The site on this clostridial SMI1/KNR4 family protein posed a problem of mixed chemistry. Acidic side chains, costly to bury without a partner, lay among exposed hydrophobic groups and glycine-containing loops with accessible backbone. An 84-residue minibinder had to accommodate all three.

Target sequence: MNDIREKITELINNYYDEGFFLGNTEESLIKEIEIRLGIILPESYKWYVKTYGCGGIGFDIIGVGKDNNLSVVNSTEKYRKFGLAKGLVVIEDVGEWIYCLDTDRIKDNECPVVTWSMHDKDGVIERNDNFYEYLLGNLNEAIDNL

Starting binder sequence: MKEVSLNRSMFEDFLIPEGKPIRVFTDDGVKYVKIERAEREGDILIYTFKDKKTGEVVTLEIDISKTDFDEMYELVREALRELV

Predicted structure:
Amino acid sequence: MNDIREKITELINNYYDEGFFLGNTEESLIKEIEIRLGIILPESYKWYVKTYGCGGIGFDIIGVGKDNNLSVVNSTEKYRKFGLAKGLVVIEDVGEWIYCLDTDRIKDNECPVVTWSMHDKDGVIERNDNFYEYLLGNLNEAIDNL
Amino acid sequence: MKEVSLNRSMFEDFLIPEGKPIRVFTDDGVKYVKIERAEREGDILIYTFKDKKTGEVVTLEIDISKTDFDEMYELVREALRELV
């Protein structure tokens, strides 16, 4: 995991001006996210939000937004009203589907990334073993398309 | 009709990063579109999106006094369908 974090950091540093990143976030806001959602976040996502707040390169990871708005809380609570399972945390919303952390399957401080759609509420499809792999895949894709 | 999907979150706060790529999911795969221009004249929001590969552009004008976020997002999707 430390090697993949270092690779992600290198890619972001090299392509920072191609992306949009809001900026670092206080640790206390990350703990507040966990409290308000009633879940435990994986270490990879907590690191990303602490370091970058929200954003990405072409993609947009939901985290802590402008004026310390807990955007990930707002998005997750919204979709809970539409049937999103309580353990799922919304980290990207592309309209037709959303990408979520499956926090009910935390193991070794990491959990899968899955997709969910309010148009097919029974269908949760696993996309990645963890957030680091999801993020690295997104970064490599974005860089290949710059 | 081609399906187009893109992140909703970057539009909720009118945080559209001018000059930056946005990832667009299409039926033919993922494409990256540049936000060439984003400006506001009173209640009129003007976006220009550019396909870097073809150089084609689409311009969208939105009256935000008459358009809620869900409508704005759908208008952006529709404009991008014409581009990609």
């Amino acid at each position: 995991m430390n090697d993949i974090r270092e690779k992600i950091t290198e890619l972001i540093n090299n392509y920072y001006d191609e992306g949009f990143f809001l900026g670092n976030t206080e640790e206390s806001l990350i703990k507040e996210i966990e409290i308000r959602l009633g879940i435990i976040l994986p270490e990879s996502y907590k690191w990303y939000v602490k370091t970058y707040g929200c954003g990405g390169i072409g993609f947009d990871i939901i985290g802590v937004g402008k004026d310390n708005n807990l955007s990930v809380v707002n998005s997750t609570e919204k979709y809970r009203k539409f049937g999103l399972a309580k353990g799922l945390v919304v980290i990207e919303d592309v309209g037709e589907w959303i990408y979520c952390l499956d926090t009910d399957r935390i193991k070794d401080n990491e959990c899968p990334v899955v997709t969910w759609s309010m148009h097919d509420k029974d269908g949760v499809i696993e996309r990645n073993d963890n957030f680091y792999e999801y993020l690295l895949g997104n970064l490599n894709e974005a860089i290949d398309n710059l | 009709m081609k399906e187009v999907s893109l992140n909703r979150s970057m539009f909720e706060d009118f945080l559209i990063p001018e000059g930056k790529p946005i990832r667009v999911f299409t039926d033919d795969g993922v494409k990256y579109v540049k936000i060439e221009r984003a400006e506001r004249e009173g209640d009129i929001l003007i976006y220009t999106f550019k396909d870097k590969k073809t150089g084609e552009v689409v311009t969208l004008e939105i009256d935000i006094s008459k358009t809620d976020f869900d409508e704005m997002y759908e208008l952006v999707r529709e404009a991008l369908r014409e581009l990609v």

All structures and changes in binding described here were computed, and none was measured. Initially, the binder's N-terminal loop ran past target D60 and D93, its first strand lay against target G58 and V94, and its second strand reached target E141. Every substitution was made in the binder, on the background of the running best.

The first variant combined S9T, P21I and K34R. Loop residue S9 had hydrogen-bonded to target D60 and touched I62, while in the strands P21 had rested on target G58 and K34 had lacked a stable partner. These substitutions within the binding region were predicted to favor binding, and the variant became the running best. I21 formed a backbone hydrogen bond with target E18 and contacted I57, G58 and L146. R34 formed a salt bridge with the same glutamate, whereas T9 made only marginal contact. Isoleucine supplies the backbone NH that proline lacks, along with a branched hydrophobic side chain, which may have contributed.

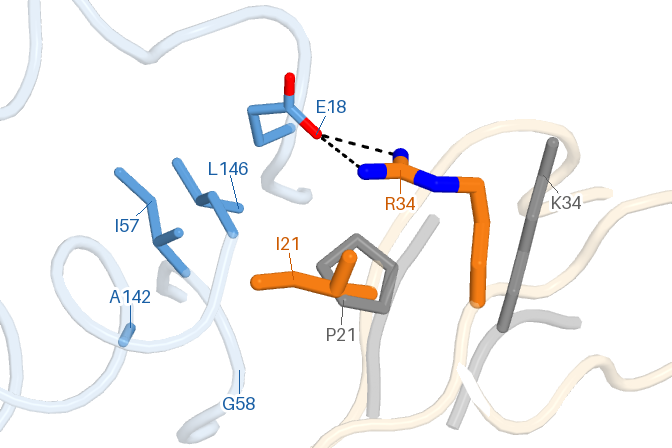
P21I and K34R with target E18, I57, G58 and L146, showing old side chains in gray, new ones in orange and target residues in blue. Each close-up shows one of several predicted models, with close polar atoms joined by dashes; the description keeps to bonds found in a majority of the models.

L6F was next paired with R34Y. Loop residue L6 had grazed target D93 to G95, and R34 had paired with target E18. Judged against the running best, the variant's predicted hold was looser. F6 remained peripheral and Y34 found no lasting partner, so loss of the salt bridge was a plausible cause.

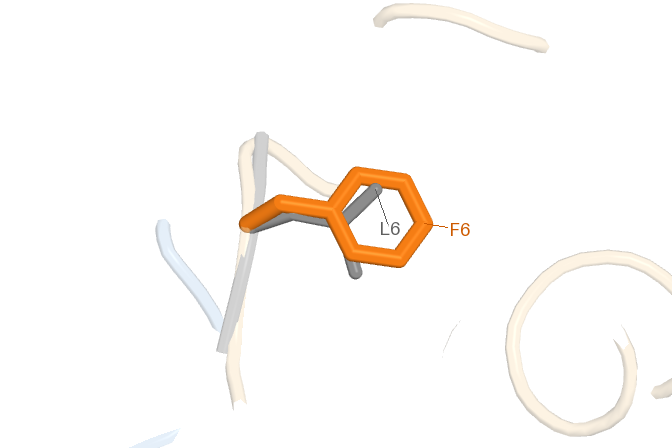
L6F, with no target residue close enough to be drawn.

S5N, L6I and F14Y altered the N-terminal loop, where S5 and L6 had skimmed target V94 and its neighbors and F14 had lain against target F20, F21, L22 and C54. On this prediction, binding would be essentially no different, and the running best was retained. N5 contacted target V94 and E96, I6 stayed marginal, and Y14 disengaged. Either the F14 contacts mattered little or gains elsewhere offset them.

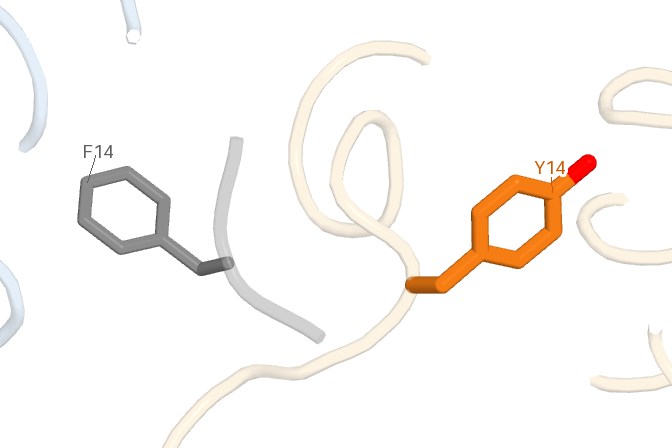
F14Y, with the old binder superimposed on the new pose and no target residue near enough to draw.

L6M, T9Y and F25M replaced two lightly engaged loop residues and a first-strand ring that had contacted target V94 and W97. The variant gave a large predicted affinity loss. M6 stayed peripheral, and Y9 reached target I62 and S71. M25 kept target V94 but lost W97, suggesting that a flexible chain substituted poorly for the ring, although the bulk of Y9 could also have contributed.

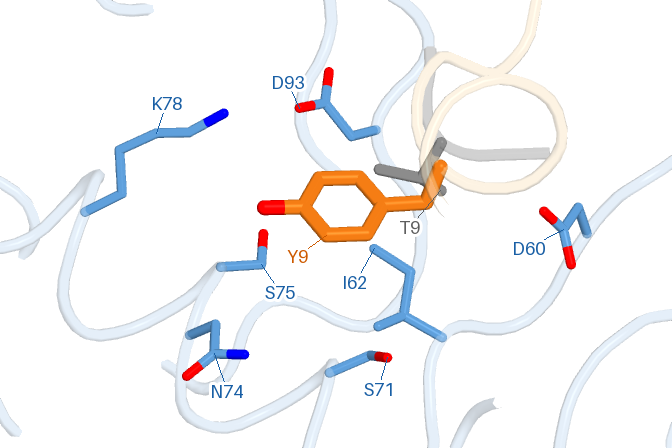
T9Y among target D60, I62, S71 and S75.

L6T, R8T and I21S came next. Besides the peripheral L6, these replaced loop residue R8, which had bound target D93 through the backbone, and I21, which had covered target I57, G58 and L146. The set appeared strongly detrimental to predicted binding. T8 and S21 both preserved their backbone hydrogen bonds, but serine gave up the hydrophobic contacts. Backbone pairing alone was probably insufficient.

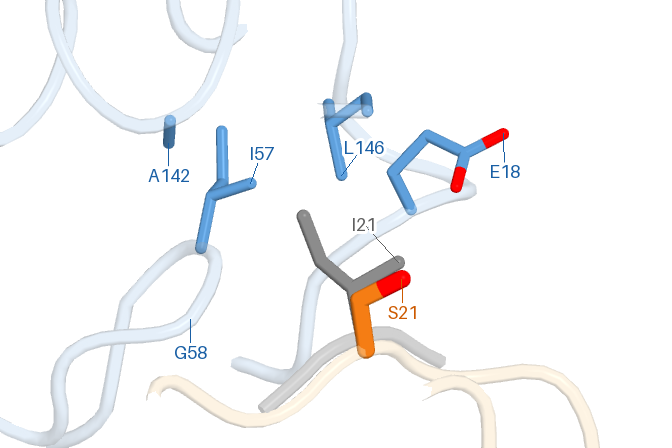
I21S with target E18, I57, G58 and L146.

Another variant joined L6M with M10K and R23K. Loop residue M10 had contacted target F20 and D60. First-strand R23 had lain across target G58 and F59, forming a salt bridge with E92 and a hydrogen bond with N138. The substitutions were predicted to disfavor binding strongly. K10 lost target F20, while K23 lost F59 and exchanged E92 for E141. Lysine kept the charge but may have lacked the reach and flat guanidinium group that suited this site.

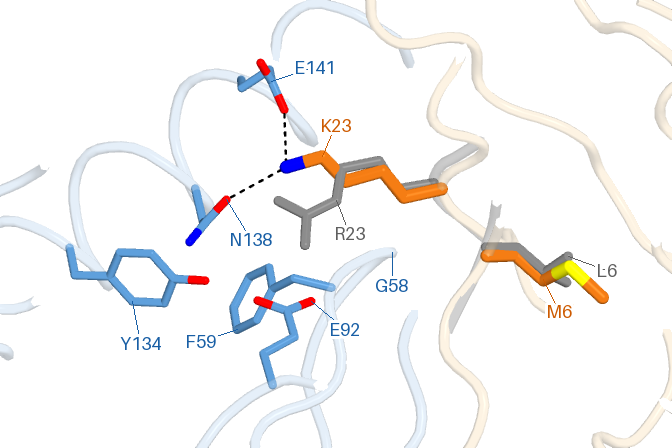
R23K and L6M, with target G58, F59, E92, N138 and E141.

L6F was then combined with F25Y, changing the peripheral leucine and the ring against target V94 and W97. The modelled hold was looser than that of the running best. Y25 retained both partners and F6 remained marginal, so these contacts offered no clear explanation. A cost for placing a hydroxyl in hydrophobic surroundings was one possibility.

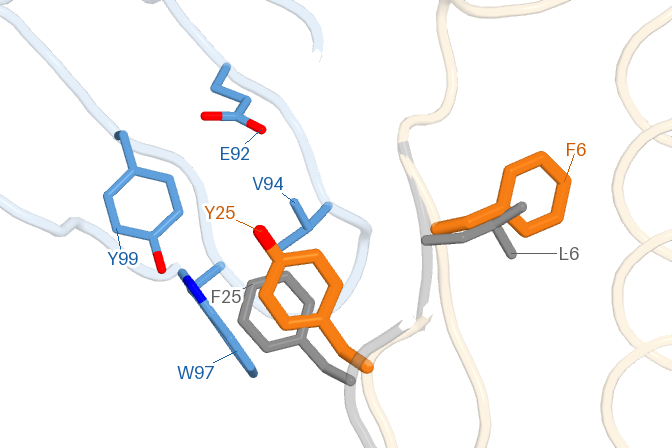
F25Y and L6F beside target E92, V94, W97 and Y99.

L6D and M10A were tested with K20R. L6 had skimmed the target and M10 had engaged target F20 and D60, while first-strand K20 had hydrogen-bonded to the backbone of target D17 and G19. On this prediction, binding would be much weaker. R20 kept those hydrogen bonds, but D6 and A10 largely disengaged, the binder repositioned, and R8 lost target D93. A carboxylate near an acidic surface and a truncated methionine may together have unsettled the loop.

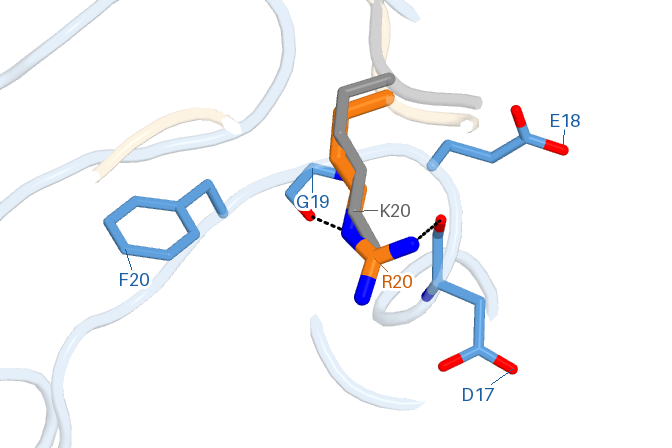
K20R beside target D17, E18, G19 and F20.

R8I and F14L replaced the arginine against target D93 and the ring against target F20 to L22 and C54. The result was a predicted affinity loss. I8 retained its contacts with target D93, whereas L14 had no persistent partner. Since F14Y had disengaged without an overall penalty, removal of positive charge near target D93 was a possible cause.

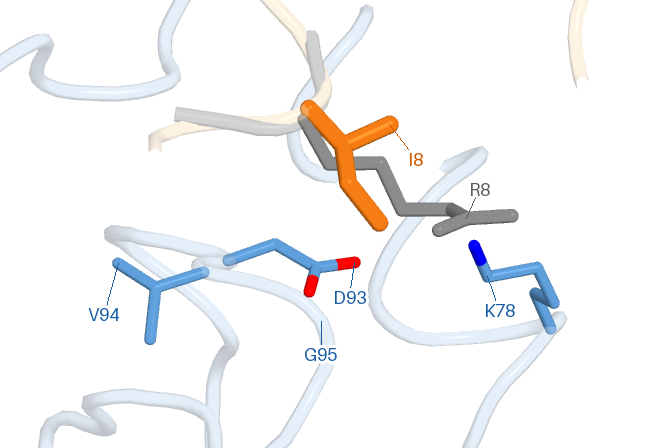
R8I with target K78, D93, V94 and G95.

R8Y and R23T replaced the arginines at target D93 and E92, respectively. The pair appeared severely detrimental to predicted binding. No reliable bound arrangement emerged, so new contacts could not be assigned. Removing two positive charges opposite adjacent acidic residues was a reasonable, though unconfirmed, explanation.

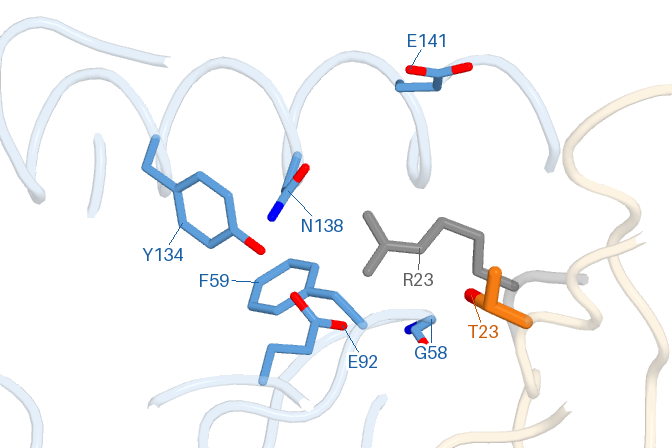
R23T with target G58, F59, E92 and N138.

R8D, F14N and V30Y affected the loop residues at target D93 and F20, together with a second-strand valine that had brushed target E141. They were computed to disfavor binding strongly. The binder shifted, placing D8 by target G65, N69 and S71, while N14 disengaged and Y30 reached target V94 and Y99. Repulsion between D8 and target D93 may have promoted the rearrangement.

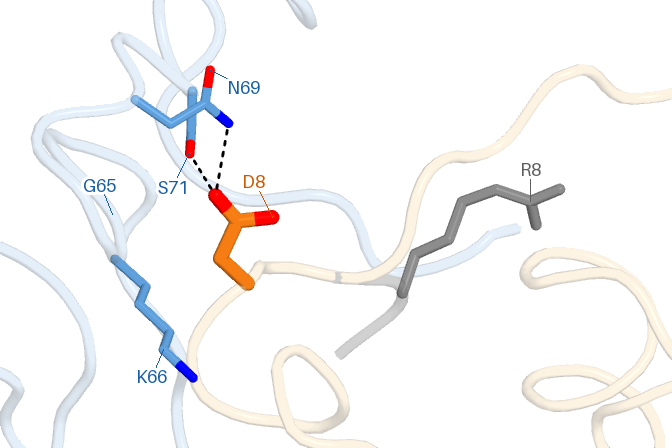
R8D near target G65, K66, N69 and S71, with the old binder superimposed on the new pose.

D13E was paired with F25V. Loop residue D13 had touched target L22 and G65 and hydrogen-bonded to the K66 backbone, and F25 had contacted target V94 and W97. Against the running best, the predicted hold was far looser. E13 hydrogen-bonded to target S71 instead, and V25 lost both partners, probably because it was too short. The same D13 contacts had vanished in the neutral F14Y-containing variant, making position 25 the likelier cause.

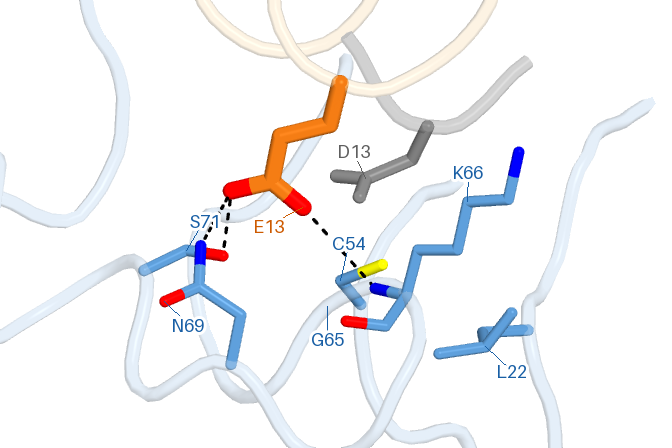
D13E among target L22, G65, K66 and S71.

L6F was next combined with P17R. Both original loop residues had made only glancing contact, L6 around target V94 and P17 at target F20. On this prediction, binding would be stronger, and the variant became the running best. R17 lay against target F20 and formed a salt bridge with D60. Binder R8 regained a salt bridge with target D93 present in the starting design, although M10 lost contacts. Arginine suited neighboring aromatic and acidic groups and seemed the likelier contributor, since F6 remained marginal and had appeared in two less favorable variants.

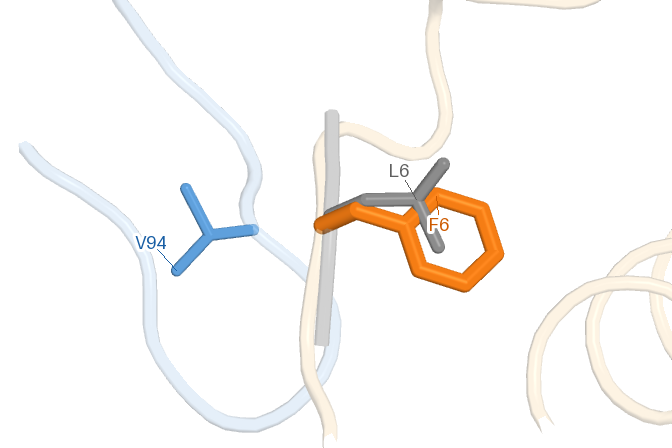
L6F beside target V94.

R23Y and K53T replaced the arginine spanning target G58, F59, E92 and N138 and a loop lysine with no regular partner. The variant gave a large predicted affinity loss, and its placement on the target was too uncertain to interpret. Because K53 had been outside the interface, loss of R23 was the more probable cause.

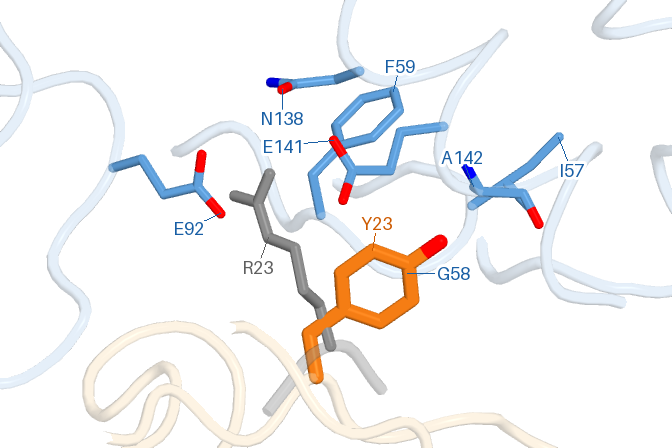
R23Y with target G58, F59, E92 and N138.

R8E and R23M replaced the arginines that had formed salt bridges with target D93 and E92. This pair appeared strongly detrimental to modelled binding. E8 disengaged, consistent with charge repulsion. M23 still contacted target G58 and F59 but made none of the polar interactions, suggesting that a long nonpolar chain reproduced only part of arginine's role.

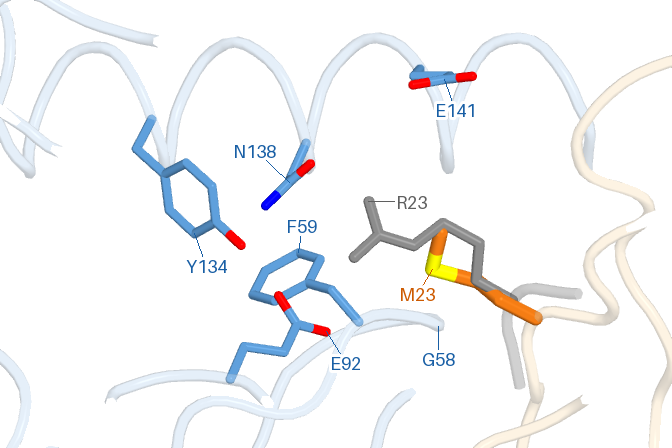
R23M with target G58, F59, E92 and N138.

F6W, D13N and R34Q changed the peripheral ring, an aspartate now against target F20 and K66, and the arginine paired with target E18. The substitutions were predicted to disfavor binding markedly. W6 and N13 made only slight contact, Q34 made none that persisted, and binder R8 lost its salt bridge. As with R34Y, forfeiting the charge pair with target E18 may have contributed.

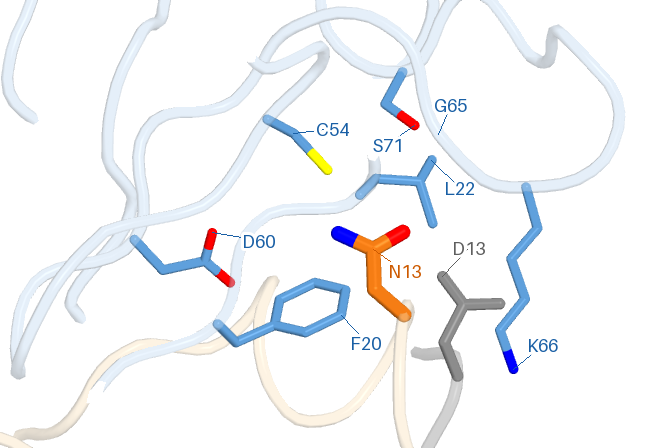
D13N among target F20, C54, G65, K66 and S71.

F6Y, K53R and R77K were conservative substitutions. F6 had skirted target V94, K53 had been unengaged, and helix residue R77 had paired with target E96. The computed hold was looser than that of the running best. K77 preserved the salt bridge, and the other two positions behaved as before. Elsewhere, binder R8 lost its salt bridge and D13 its contacts, but the link to these substitutions was unclear.

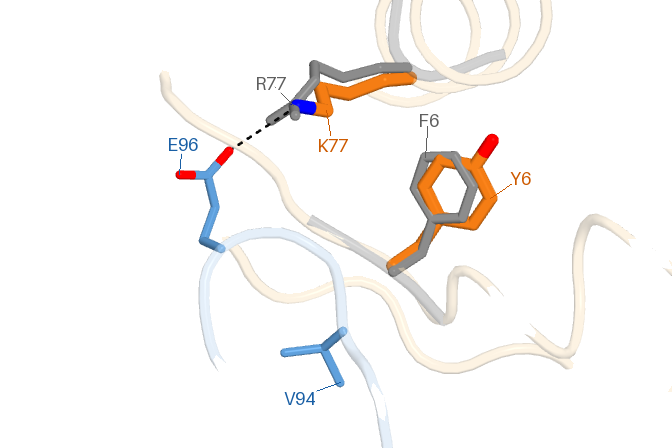
F6Y and R77K near target V94 and E96.

N7P, R17W and I22M followed. Loop residue N7 had contacted target D60 and hydrogen-bonded to E92, R17 had engaged target F20 and D60, and first-strand I22 had grazed target G58. On this prediction, binding would be about the same, so the running best stood. P7 lost target E92, W17 touched F20 and D60 without a salt bridge, and M22 stayed marginal. The broad indole surface may have compensated for the missing polar interactions.

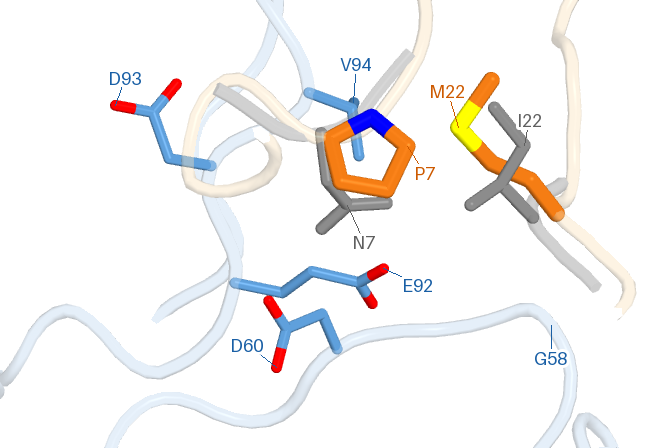
N7P and I22M with target G58, D60, E92 and D93.

E12D, I16E and I22Q were also tested together. In the loop, E12 had brushed target S71 and I16 had contacted target F20, while I22 had lain at the edge of target G58. The variant gave a predicted affinity gain and became the running best. D12 had no stable partner, E16 kept target F20, and Q22 remained marginal. With no new contacts, the gain was unexplained, although polar side chains may have suited these positions better than the isoleucines.

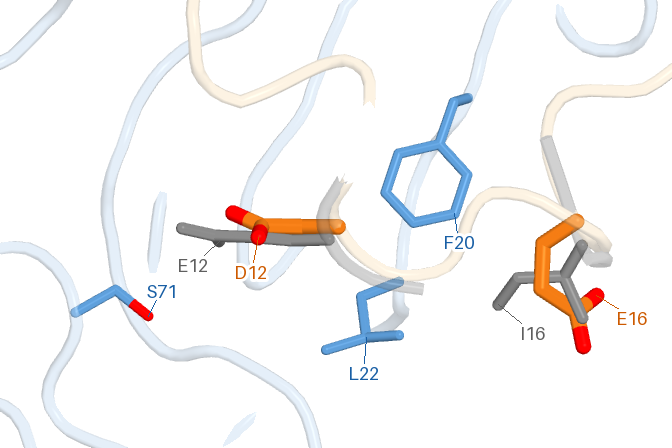
I16E and E12D near target F20, L22 and S71.

This last variant was the best overall, with a confidently modelled interface and a large predicted advantage over the starting design. It carried L6F, S9T, E12D, I16E, P17R, P21I, I22Q and K34R.

Final binder sequence: MKEVSFNRTMFDDFLEREGKIQRVFTDDGVKYVRIERAEREGDILIYTFKDKKTGEVVTLEIDISKTDFDEMYELVREALRELV

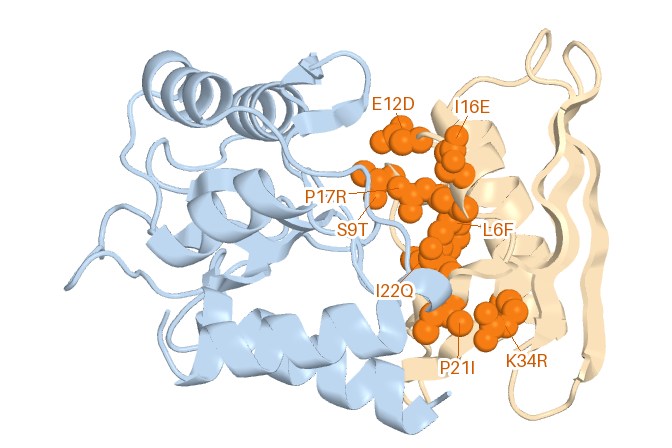
The final complex, with the target in pale blue, the binder in pale orange and side chains that differ from the start as orange spheres.

Because substitutions were always made in groups, preferences at individual positions remained inferences. The predictions favored a binder that paired its backbone with target E18, G58, D93 and V94 and met the surrounding acidic residues with arginines. Binder R23, opposite target E92, had the clearest support, as every variant replacing it fared far worse. R8 at target D93, R34 at target E18 and R77 at target E96 were also favored. Nonpolar contact was best supplied by binder I21 against target I57 and L146 and by F25 against target V94 and W97. Position 17 suited a large side chain, arginine or tryptophan, against target F20 and D60. Binder Y32, beside target E141 and N145, and Y73, at the V94 backbone, took part in the interface but were never varied.

The predictions tolerated polar residues at binder positions 12, 16 and 22 and showed no clear requirement at position 6. They argued against acidic residues near target D93, smaller side chains at binder positions 21 and 25, neutral residues at 34, and any tested replacement of R23, including lysine.